Designing an antibody Fv against a CYTH domain-containing protein

The target is a CYTH domain-containing protein from Candidatus Peregrinibacteria.

Target sequence: MQEKEVKFLEINPSDMIEKLEKLGAQKTFEGEIVAAYFDRQRKLAKRGITLRLRKKGEQVELASKERSKNKHVKICEEDEVTVNDFETMKKILEKLDLTQYRKITKHRISYLLDSVHFEIDQIPTLPPFLEIEAPTIALIRNEAQKLGLRMKDAKAWSTQDVIEYYTKK

Starting Fv, numbered sequentially along each chain: VH: EVKLVESGGGLVKPGGSLKLSCAASGFTDDDDFMSWVRQTADKRLEWVASILDEDLKLYSGSVKGRFTISRDIARNILYLQMSSLRSEDTAMYYCARVDFESYALAYWGQGTLVTVSA VL: DVVVTQTPLSLPVSLGDQASISCRSSQSDPGISLIQLLEWYLQKPGQSPKLLIYKVSNRYSGVPDRFSGSGSGTDFTLKISRVEAEDLGVYYCFQWYFRTSTFGGGTKLEIK

Predicted complex (target, then binder):
Amino acid sequence: MQEKEVKFLEINPSDMIEKLEKLGAQKTFEGEIVAAYFDRQRKLAKRGITLRLRKKGEQVELASKERSKNKHVKICEEDEVTVNDFETMKKILEKLDLTQYRKITKHRISYLLDSVHFEIDQIPTLPPFLEIEAPTIALIRNEAQKLGLRMKDAKAWSTQDVIEYYTKK
Amino acid sequence: EVKLVESGGGLVKPGGSLKLSCAASGFTDDDDFMSWVRQTADKRLEWVASILDEDLKLYSGSVKGRFTISRDIARNILYLQMSSLRSEDTAMYYCARVDFESYALAYWGQGTLVTVSA
Amino acid sequence: DVVVTQTPLSLPVSLGDQASISCRSSQSDPGISLIQLLEWYLQKPGQSPKLLIYKVSNRYSGVPDRFSGSGSGTDFTLKISRVEAEDLGVYYCFQWYFRTSTFGGGTKLEIK
Repeated sequence: MQEKEVKFLEINPSDMIEKLEKLGAQKTFEGEIVAAYFDRQRKLAKRGITLRLRKKGEQVELASKERSKNKHVKICEEDEVTVNDFETMKKILEKLDLTQYRKITKHRISYLLDSVHFEIDQIPTLPPFLEIEAPTIALIRNEAQKLGLRMKDAKAWSTQDVIEYYTKK
Repeated sequence: EVKLVESGGGLVKPGGSLKLSCAASGFTDDDDFMSWVRQTADKRLEWVASILDEDLKLYSGSVKGRFTISRDIARNILYLQMSSLRSEDTAMYYCARVDFESYALAYWGQGTLVTVSA
Repeated sequence: DVVVTQTPLSLPVSLGDQASISCRSSQSDPGISLIQLLEWYLQKPGQSPKLLIYKVSNRYSGVPDRFSGSGSGTDFTLKISRVEAEDLGVYYCFQWYFRTSTFGGGTKLEIK
């Protein structure tokens, strides 16, 4: 499954919520998301692969995201399945010599407008950001403009990239 | 069950360096934020630095550029490398760990004293 | 720079009194965050600080219900409905926000 996703950093959540609701977007989720990240001695990271086990409400998801080898393409390939139990899946990964190297929480408010998903996210110690996800970049550009956002400020970044950005030397 | 034990404090001259350690035990998940918080003789508490991992470190303005926080996740040890020490860095240094559910400093060690004096 | 101002600095009480401690943040735009990480700690003599309240108003596990936190925006309050001897010590508020994490100056709760 391939979706296009960009992030806009350091948004004002109250302002963004107001704009989304004025556009007629419907709130679809609000709550905590717990994500655990697994690797085998950074071998997945060296291949540009991120392995994530995530709990969103009652739903648990296992996903891999692979960055394109072509540095001119800003879209990650993602494979995702639901699993029944977080702790059991964690044990399976650990038996495969995949160790958890990060567990982080995001507070998320989700909106949907037609085929476009909007996520207002905050990692507790970092500034909030907006994710826009859609089938095409053109849809993302159109909705970003309606929100007063500039595509030149868009980041095709993972959550790990956001974290690394704020800890730059 | 859960324990944080600081070490490495002592007497040091201004401009000197010192490395603090904090041994953590009893945690089932070592991916939560860990922090250094210091307390001066007047009982003021000052947040010093926090770390999730090598890619997420935060420093107070008073120590940025002089202190380096790090951790050895495999050994469950938190470090604070202090350099260019000043008399105002004299304090009891606490190691603290965030509780994942609350995002608050729920676990504290007993502290290690650092004295910076000519 | 965000400054957290705590009042009073000293609060003499008799056992059984109500007590109220104020914490004010200089943060000018509280709407820039989805989560307010405002916490209250108690430090008894010779001990490390102990968490009482997190996220403005939630009591940490094992904290008696005579403690309550409240507030929003820039103004926060810790209340003790009936002070007991084990409540004596120094109270600190703490705000964890982005590039600044700041303790209040402390409030010493002591017997009159």

All structures and binding outcomes here are computational estimates, and none has been measured.

We begin with light-chain G31S, in CDR-L1, which comes out behind in the prediction. Neither the starting design nor the variant settles reliably on the target, so contacts cannot explain the result.

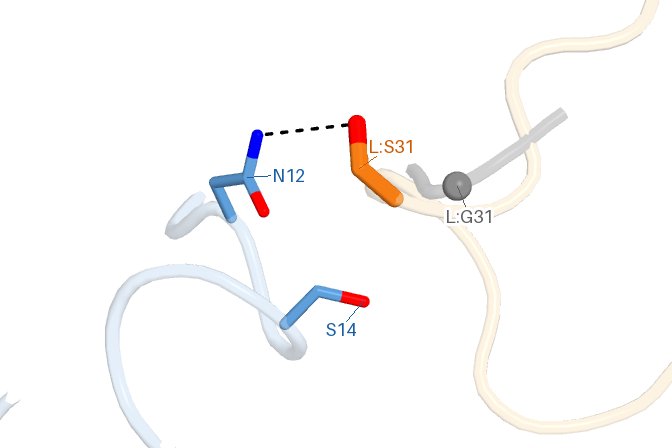
Light-chain G31S near target N12 and S14, with the old side chain gray, the new one orange and target residues blue. Dashes in these pictures mark polar contacts in a single prediction; the text follows the consensus of the predictions, so the two can differ.

Heavy-chain Y103L + light-chain L34K is predicted to be deleterious. It removes an aromatic ring from CDR-H3 and adds a charge to CDR-L1, but the placement remains uncertain and neither change can be singled out.

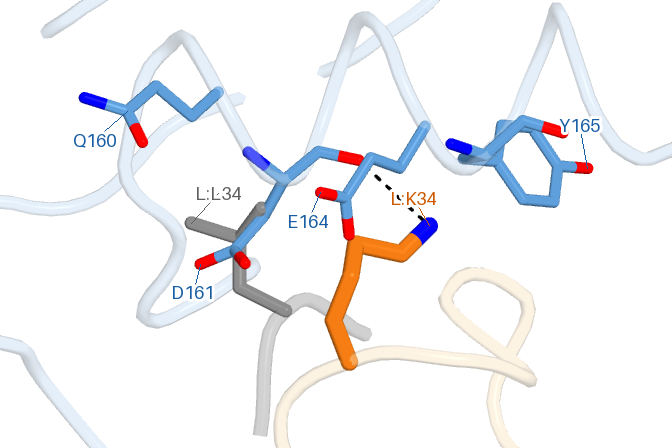
Light-chain L34K with target Q160, D161, E164 and Y165, the old binder overlaid on the new pose.

With heavy-chain D29S, predicted binding is essentially unchanged. The serine, in CDR-H1, makes no lasting contact with the target, and we keep the starting design as the parent sequence.

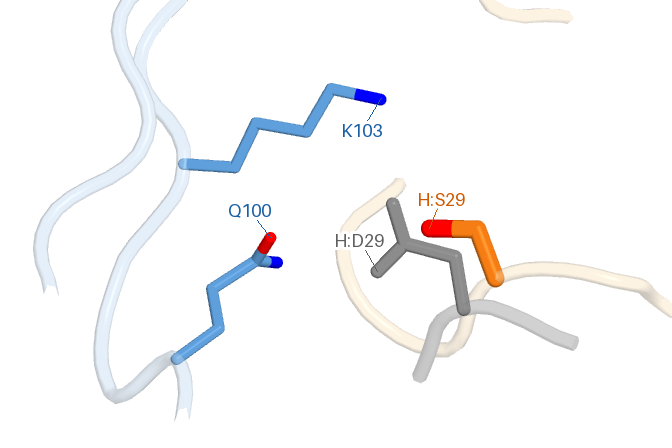
Heavy-chain D29S near target Q100 and K103.

Light-chain G31K gives a predicted loss, again without a dependable pose. Since both serine and lysine fall behind, this loop may favor the backbone freedom of glycine.

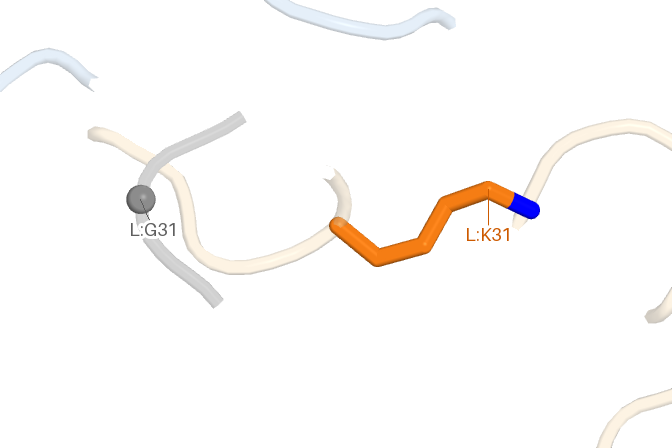
Light-chain G31K, the old binder overlaid on the new pose, with no target residue close enough to draw.

Light-chain T100Y comes out ahead in the prediction and becomes the parent sequence. The Fv now has a pose we can interpret, yet this CDR-L3 tyrosine has no consistent contact with the target. Its effect may be indirect, perhaps through the shape of the loop.

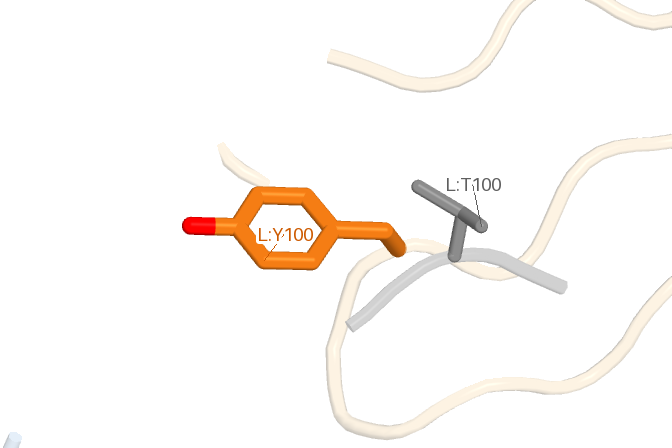
Light-chain T100Y, with no target residue close enough to draw.

For heavy-chain L52D, the modelled interaction gets much weaker. The CDR-H2 leucine only grazes target K103, and although aspartate might seem a natural partner for a lysine, the variant has no reliable pose. So light a contact does little to explain so large a loss.

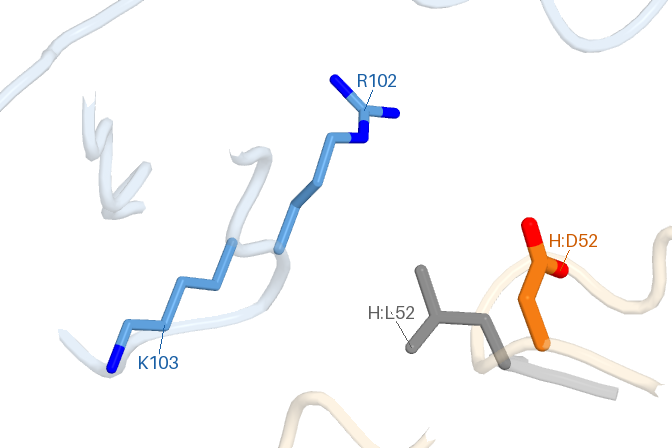
Heavy-chain L52D near target R102 and K103.

Heavy-chain F100N + light-chain R99L brings a large predicted loss. In the parent sequence, heavy-chain F100 rests on target strand residues V34, K103 and T105, while light-chain R99 hydrogen-bonds to the backbone of target K169. Asparagine lacks the ring's broad surface and leucine's side chain cannot donate a hydrogen bond, so either could account for the now uncertain pose.

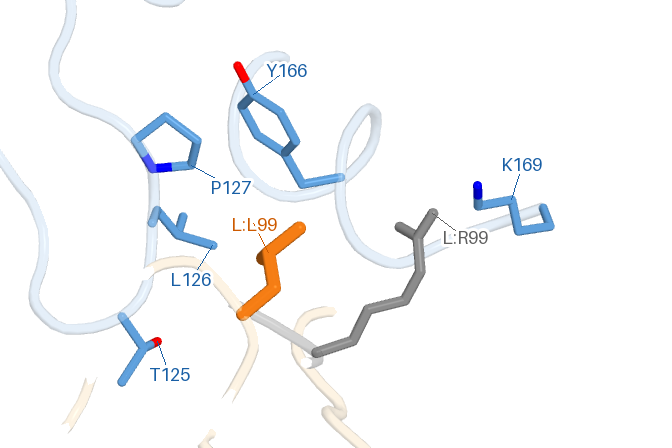
Light-chain R99L with target T125, L126, P127, Y166 and K169.

Light-chain L34K + I35T falls far behind in the prediction. Light-chain L34 nestles among target P13, H107, I109, I120, D121 and Q122, I35 lies against target H107, and both hydrogen-bond through their backbones to target Q122. The variant no longer docks convincingly. Burying a lysine in this partly hydrophobic pocket is probably costly, though the threonine may contribute too.

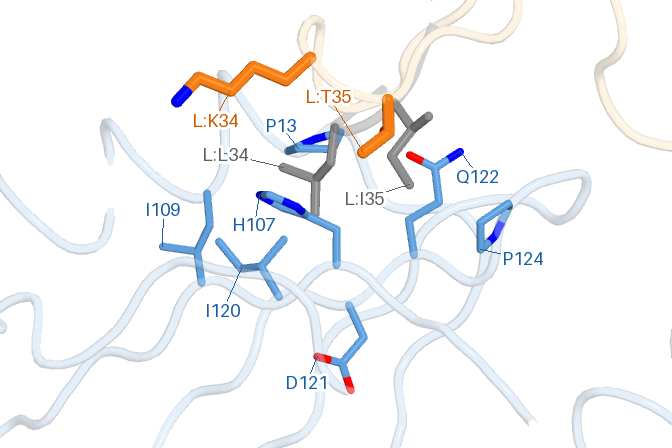
Light-chain L34K + I35T overlaid on the earlier pose, with target P13, H107, I109, I120 and Q122.

Light-chain I32S is predicted to be beneficial, and we carry it forward. The isoleucine brushes target N12, P13 and P128, and the serine brushes just N12 and P13. A small polar residue may suit a spot that offers so little burial, but the contacts give no clear explanation. The gain comes even though light-chain R99 loses its hydrogen bond to target K169.

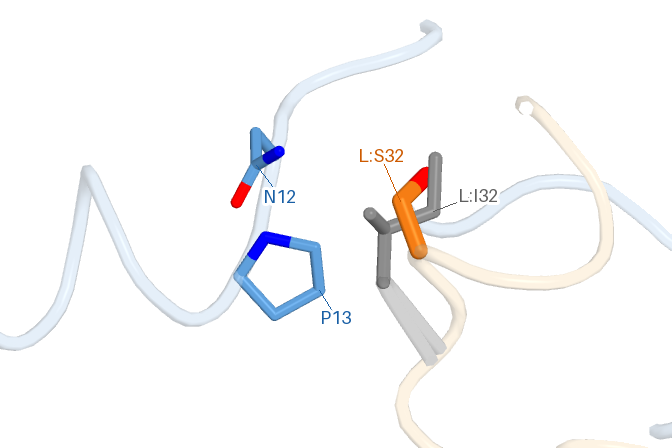
Light-chain I32S beside target N12 and P13.

With heavy-chain L52D + E54F, predicted binding is greatly improved, and both changes join the parent sequence. The pose shifts. Where the leucine grazed target K103, D52 now sits against target T125 and hydrogen-bonds to it. Where the glutamate had no stable partner, F54 lies on target R102, I104, I123 and I163, whose hydrocarbon surfaces suit an aromatic ring.

The neighbors rearrange as well. Heavy-chain D30 gains a hydrogen bond to target Q100, and heavy-chain F33 and L56 settle onto target T125. In exchange, heavy-chain D53 loses its salt bridge with target R102, L56 leaves target I163, and light-chain L37 leaves T125. Recall that L52D alone was strongly deleterious in the prediction for an earlier parent sequence. The phenylalanine may favor a pose in which the aspartate finds a partner, but we have no variant with E54F alone, so the credit belongs to the pair.

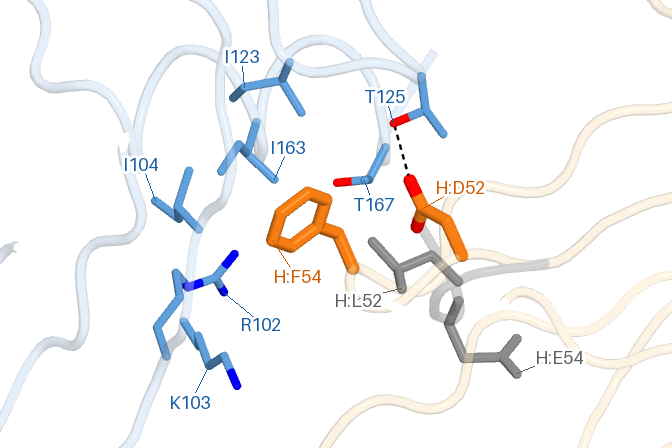
Heavy-chain L52D + E54F with target R102, I104, I123, T125 and I163, the old binder overlaid on the new pose.

Light-chain G31F + S32P is predicted to be strongly deleterious. The glycine's backbone hydrogen-bonds with target S14, whereas the phenylalanine loses this bonding and leans on target E10. The proline, like the serine, only skims target N12, P13 and P128. Light-chain D29 also loses its hydrogen bond to target N12, and heavy-chain D52 and L56 no longer press against target T125. Either added bulk or added rigidity could be distorting CDR-L1.

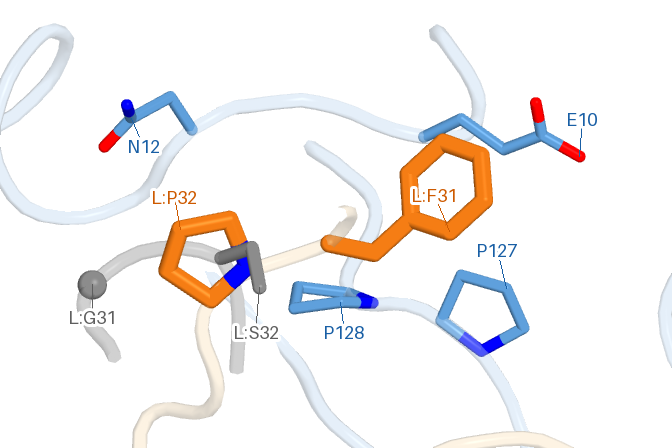
Light-chain G31F + S32P with target E10, N12, P127 and P128, the old binder overlaid on the new pose.

Predicted binding is reduced by heavy-chain F33W. Both rings contact target T125, but with tryptophan in CDR-H1, heavy-chain L56 loses its own contact there. The larger ring may crowd a site that several side chains share.

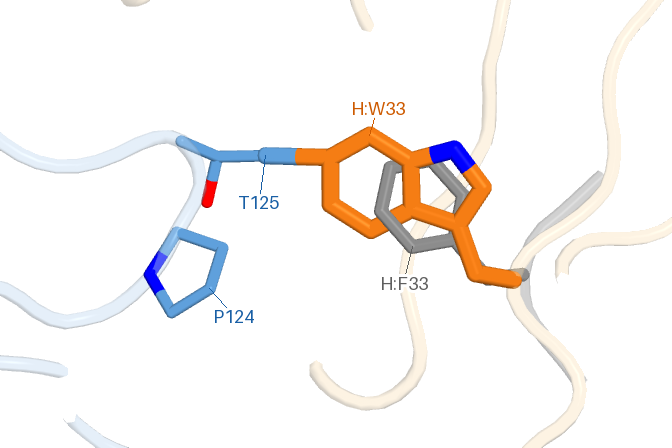
Heavy-chain F33W beside target P124 and T125.

Light-chain L34G + F98V produces a large predicted loss. Glycine removes the leucine side chain from the pocket around target I109 and I120, and valine replaces a CDR-L3 ring that lies along the target loop from T125 to P128. No trustworthy pose remains. Lost hydrophobic packing is the likely cause, although we cannot divide it between the two sites.

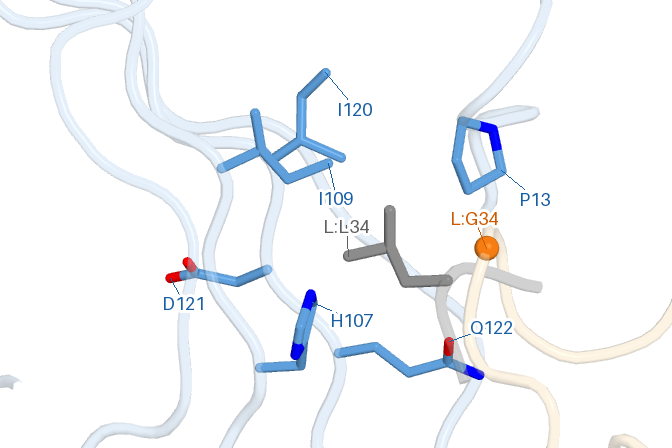
Light-chain L34G overlaid on the earlier pose, with target P13, H107, I109, I120, D121 and Q122.

With light-chain I35W, the modelled interaction gets stronger, and this becomes the parent sequence. Isoleucine contacts target H107, Q122 and P124. Tryptophan keeps these, extends over target strand residues E32, T105 and K106, and hydrogen-bonds to the backbone of Q122. The indole offers both a broad face and a hydrogen-bond donor, which apparently outweighs heavy-chain F54 losing touch with target I123.

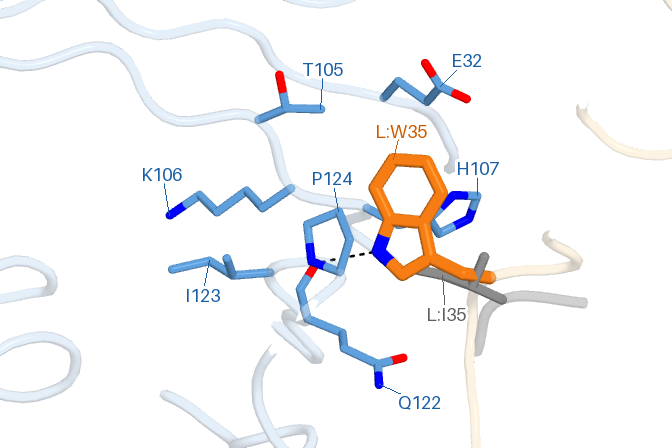
Light-chain I35W with target E32, T105, K106, H107, Q122 and P124.

Light-chain W35S comes out behind in the prediction. The serine's backbone hydrogen-bonds to target Q122, but the tryptophan's packing is gone, and heavy-chain F54 regaining target I123 does not make up for it. This supports the idea that the position rewards side-chain surface.

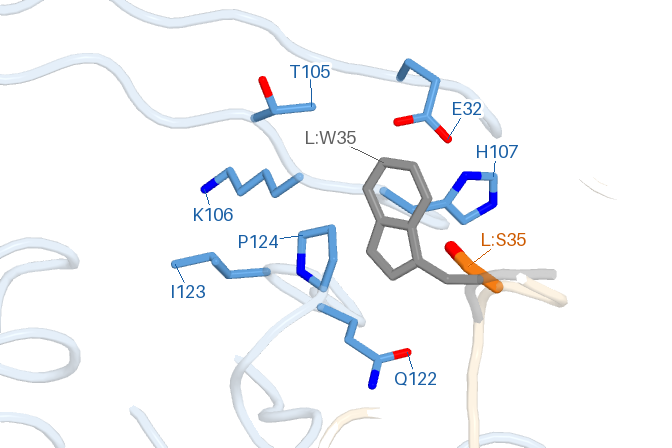
Light-chain W35S with target E32, T105, K106, H107, Q122 and P124.

Light-chain L34F yields a predicted loss. Phenylalanine keeps the backbone hydrogen bond to target Q122 and still contacts P13, H107, I109, I120 and D121, but it gives up the leucine's packing against Q122. Both residues are hydrophobic, so shape probably matters, with branched leucine fitting better than a flat ring.

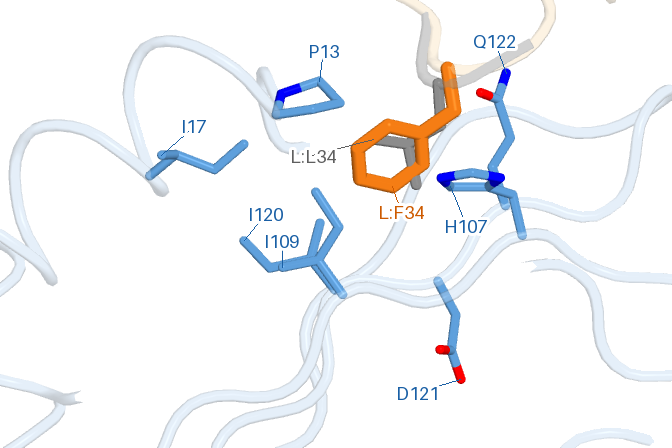
Light-chain L34F with target P13, I17, H107, I109, I120 and Q122.

The best design overall therefore carries heavy-chain L52D + E54F and light-chain I32S + I35W + T100Y. It is far ahead of the starting design in the prediction, and its interface is modelled with confidence.

Final sequence: VH: EVKLVESGGGLVKPGGSLKLSCAASGFTDDDDFMSWVRQTADKRLEWVASIDDFDLKLYSGSVKGRFTISRDIARNILYLQMSSLRSEDTAMYYCARVDFESYALAYWGQGTLVTVSA VL: DVVVTQTPLSLPVSLGDQASISCRSSQSDPGSSLWQLLEWYLQKPGQSPKLLIYKVSNRYSGVPDRFSGSGSGTDFTLKISRVEAEDLGVYYCFQWYFRYSTFGGGTKLEIK

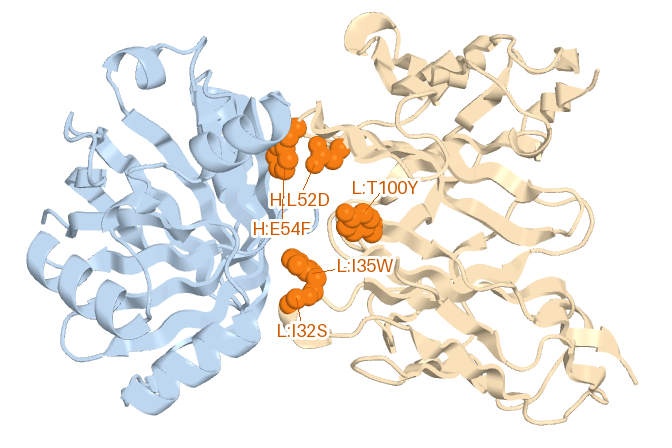
The final complex, with the target pale blue, the binder pale orange and the side chains that differ from the start as orange spheres.

So what does this target want? The predictions favor a CDR-L1 that fits closely around target H107 and Q122, with leucine at light-chain 34 reaching I109 and I120, and tryptophan at light-chain 35 covering the adjacent strand surface. They also favor glycine at light-chain 31, whose backbone pairs with target S14, serine over isoleucine at light-chain 32, and tyrosine at light-chain 100, despite its lack of steady contact.

The target loop from P124 to P128 is met largely by aromatic rings, from heavy-chain F33 and Y103 and light-chain W96 and F98. Heavy-chain D52, bonded to target T125, is favored in combination with F54 on target R102, I104 and I163, while heavy-chain F100 covers target V34, K103 and T105. Salt bridges from heavy-chain D31 to target K103 and from light-chain K55 to target E32 accompany this packing, though no variant tests them.

The predictions argue against replacing light-chain G31 or L34, shrinking light-chain W35, enlarging heavy-chain F33, or introducing heavy-chain D52 on its own. Pairs of changes that remove the ring at heavy-chain 100 or light-chain 98 also fare poorly. Extra bulk is favored where there is more target surface to cover, as at light-chain 35, and disfavored where the existing side chain already seems to fit.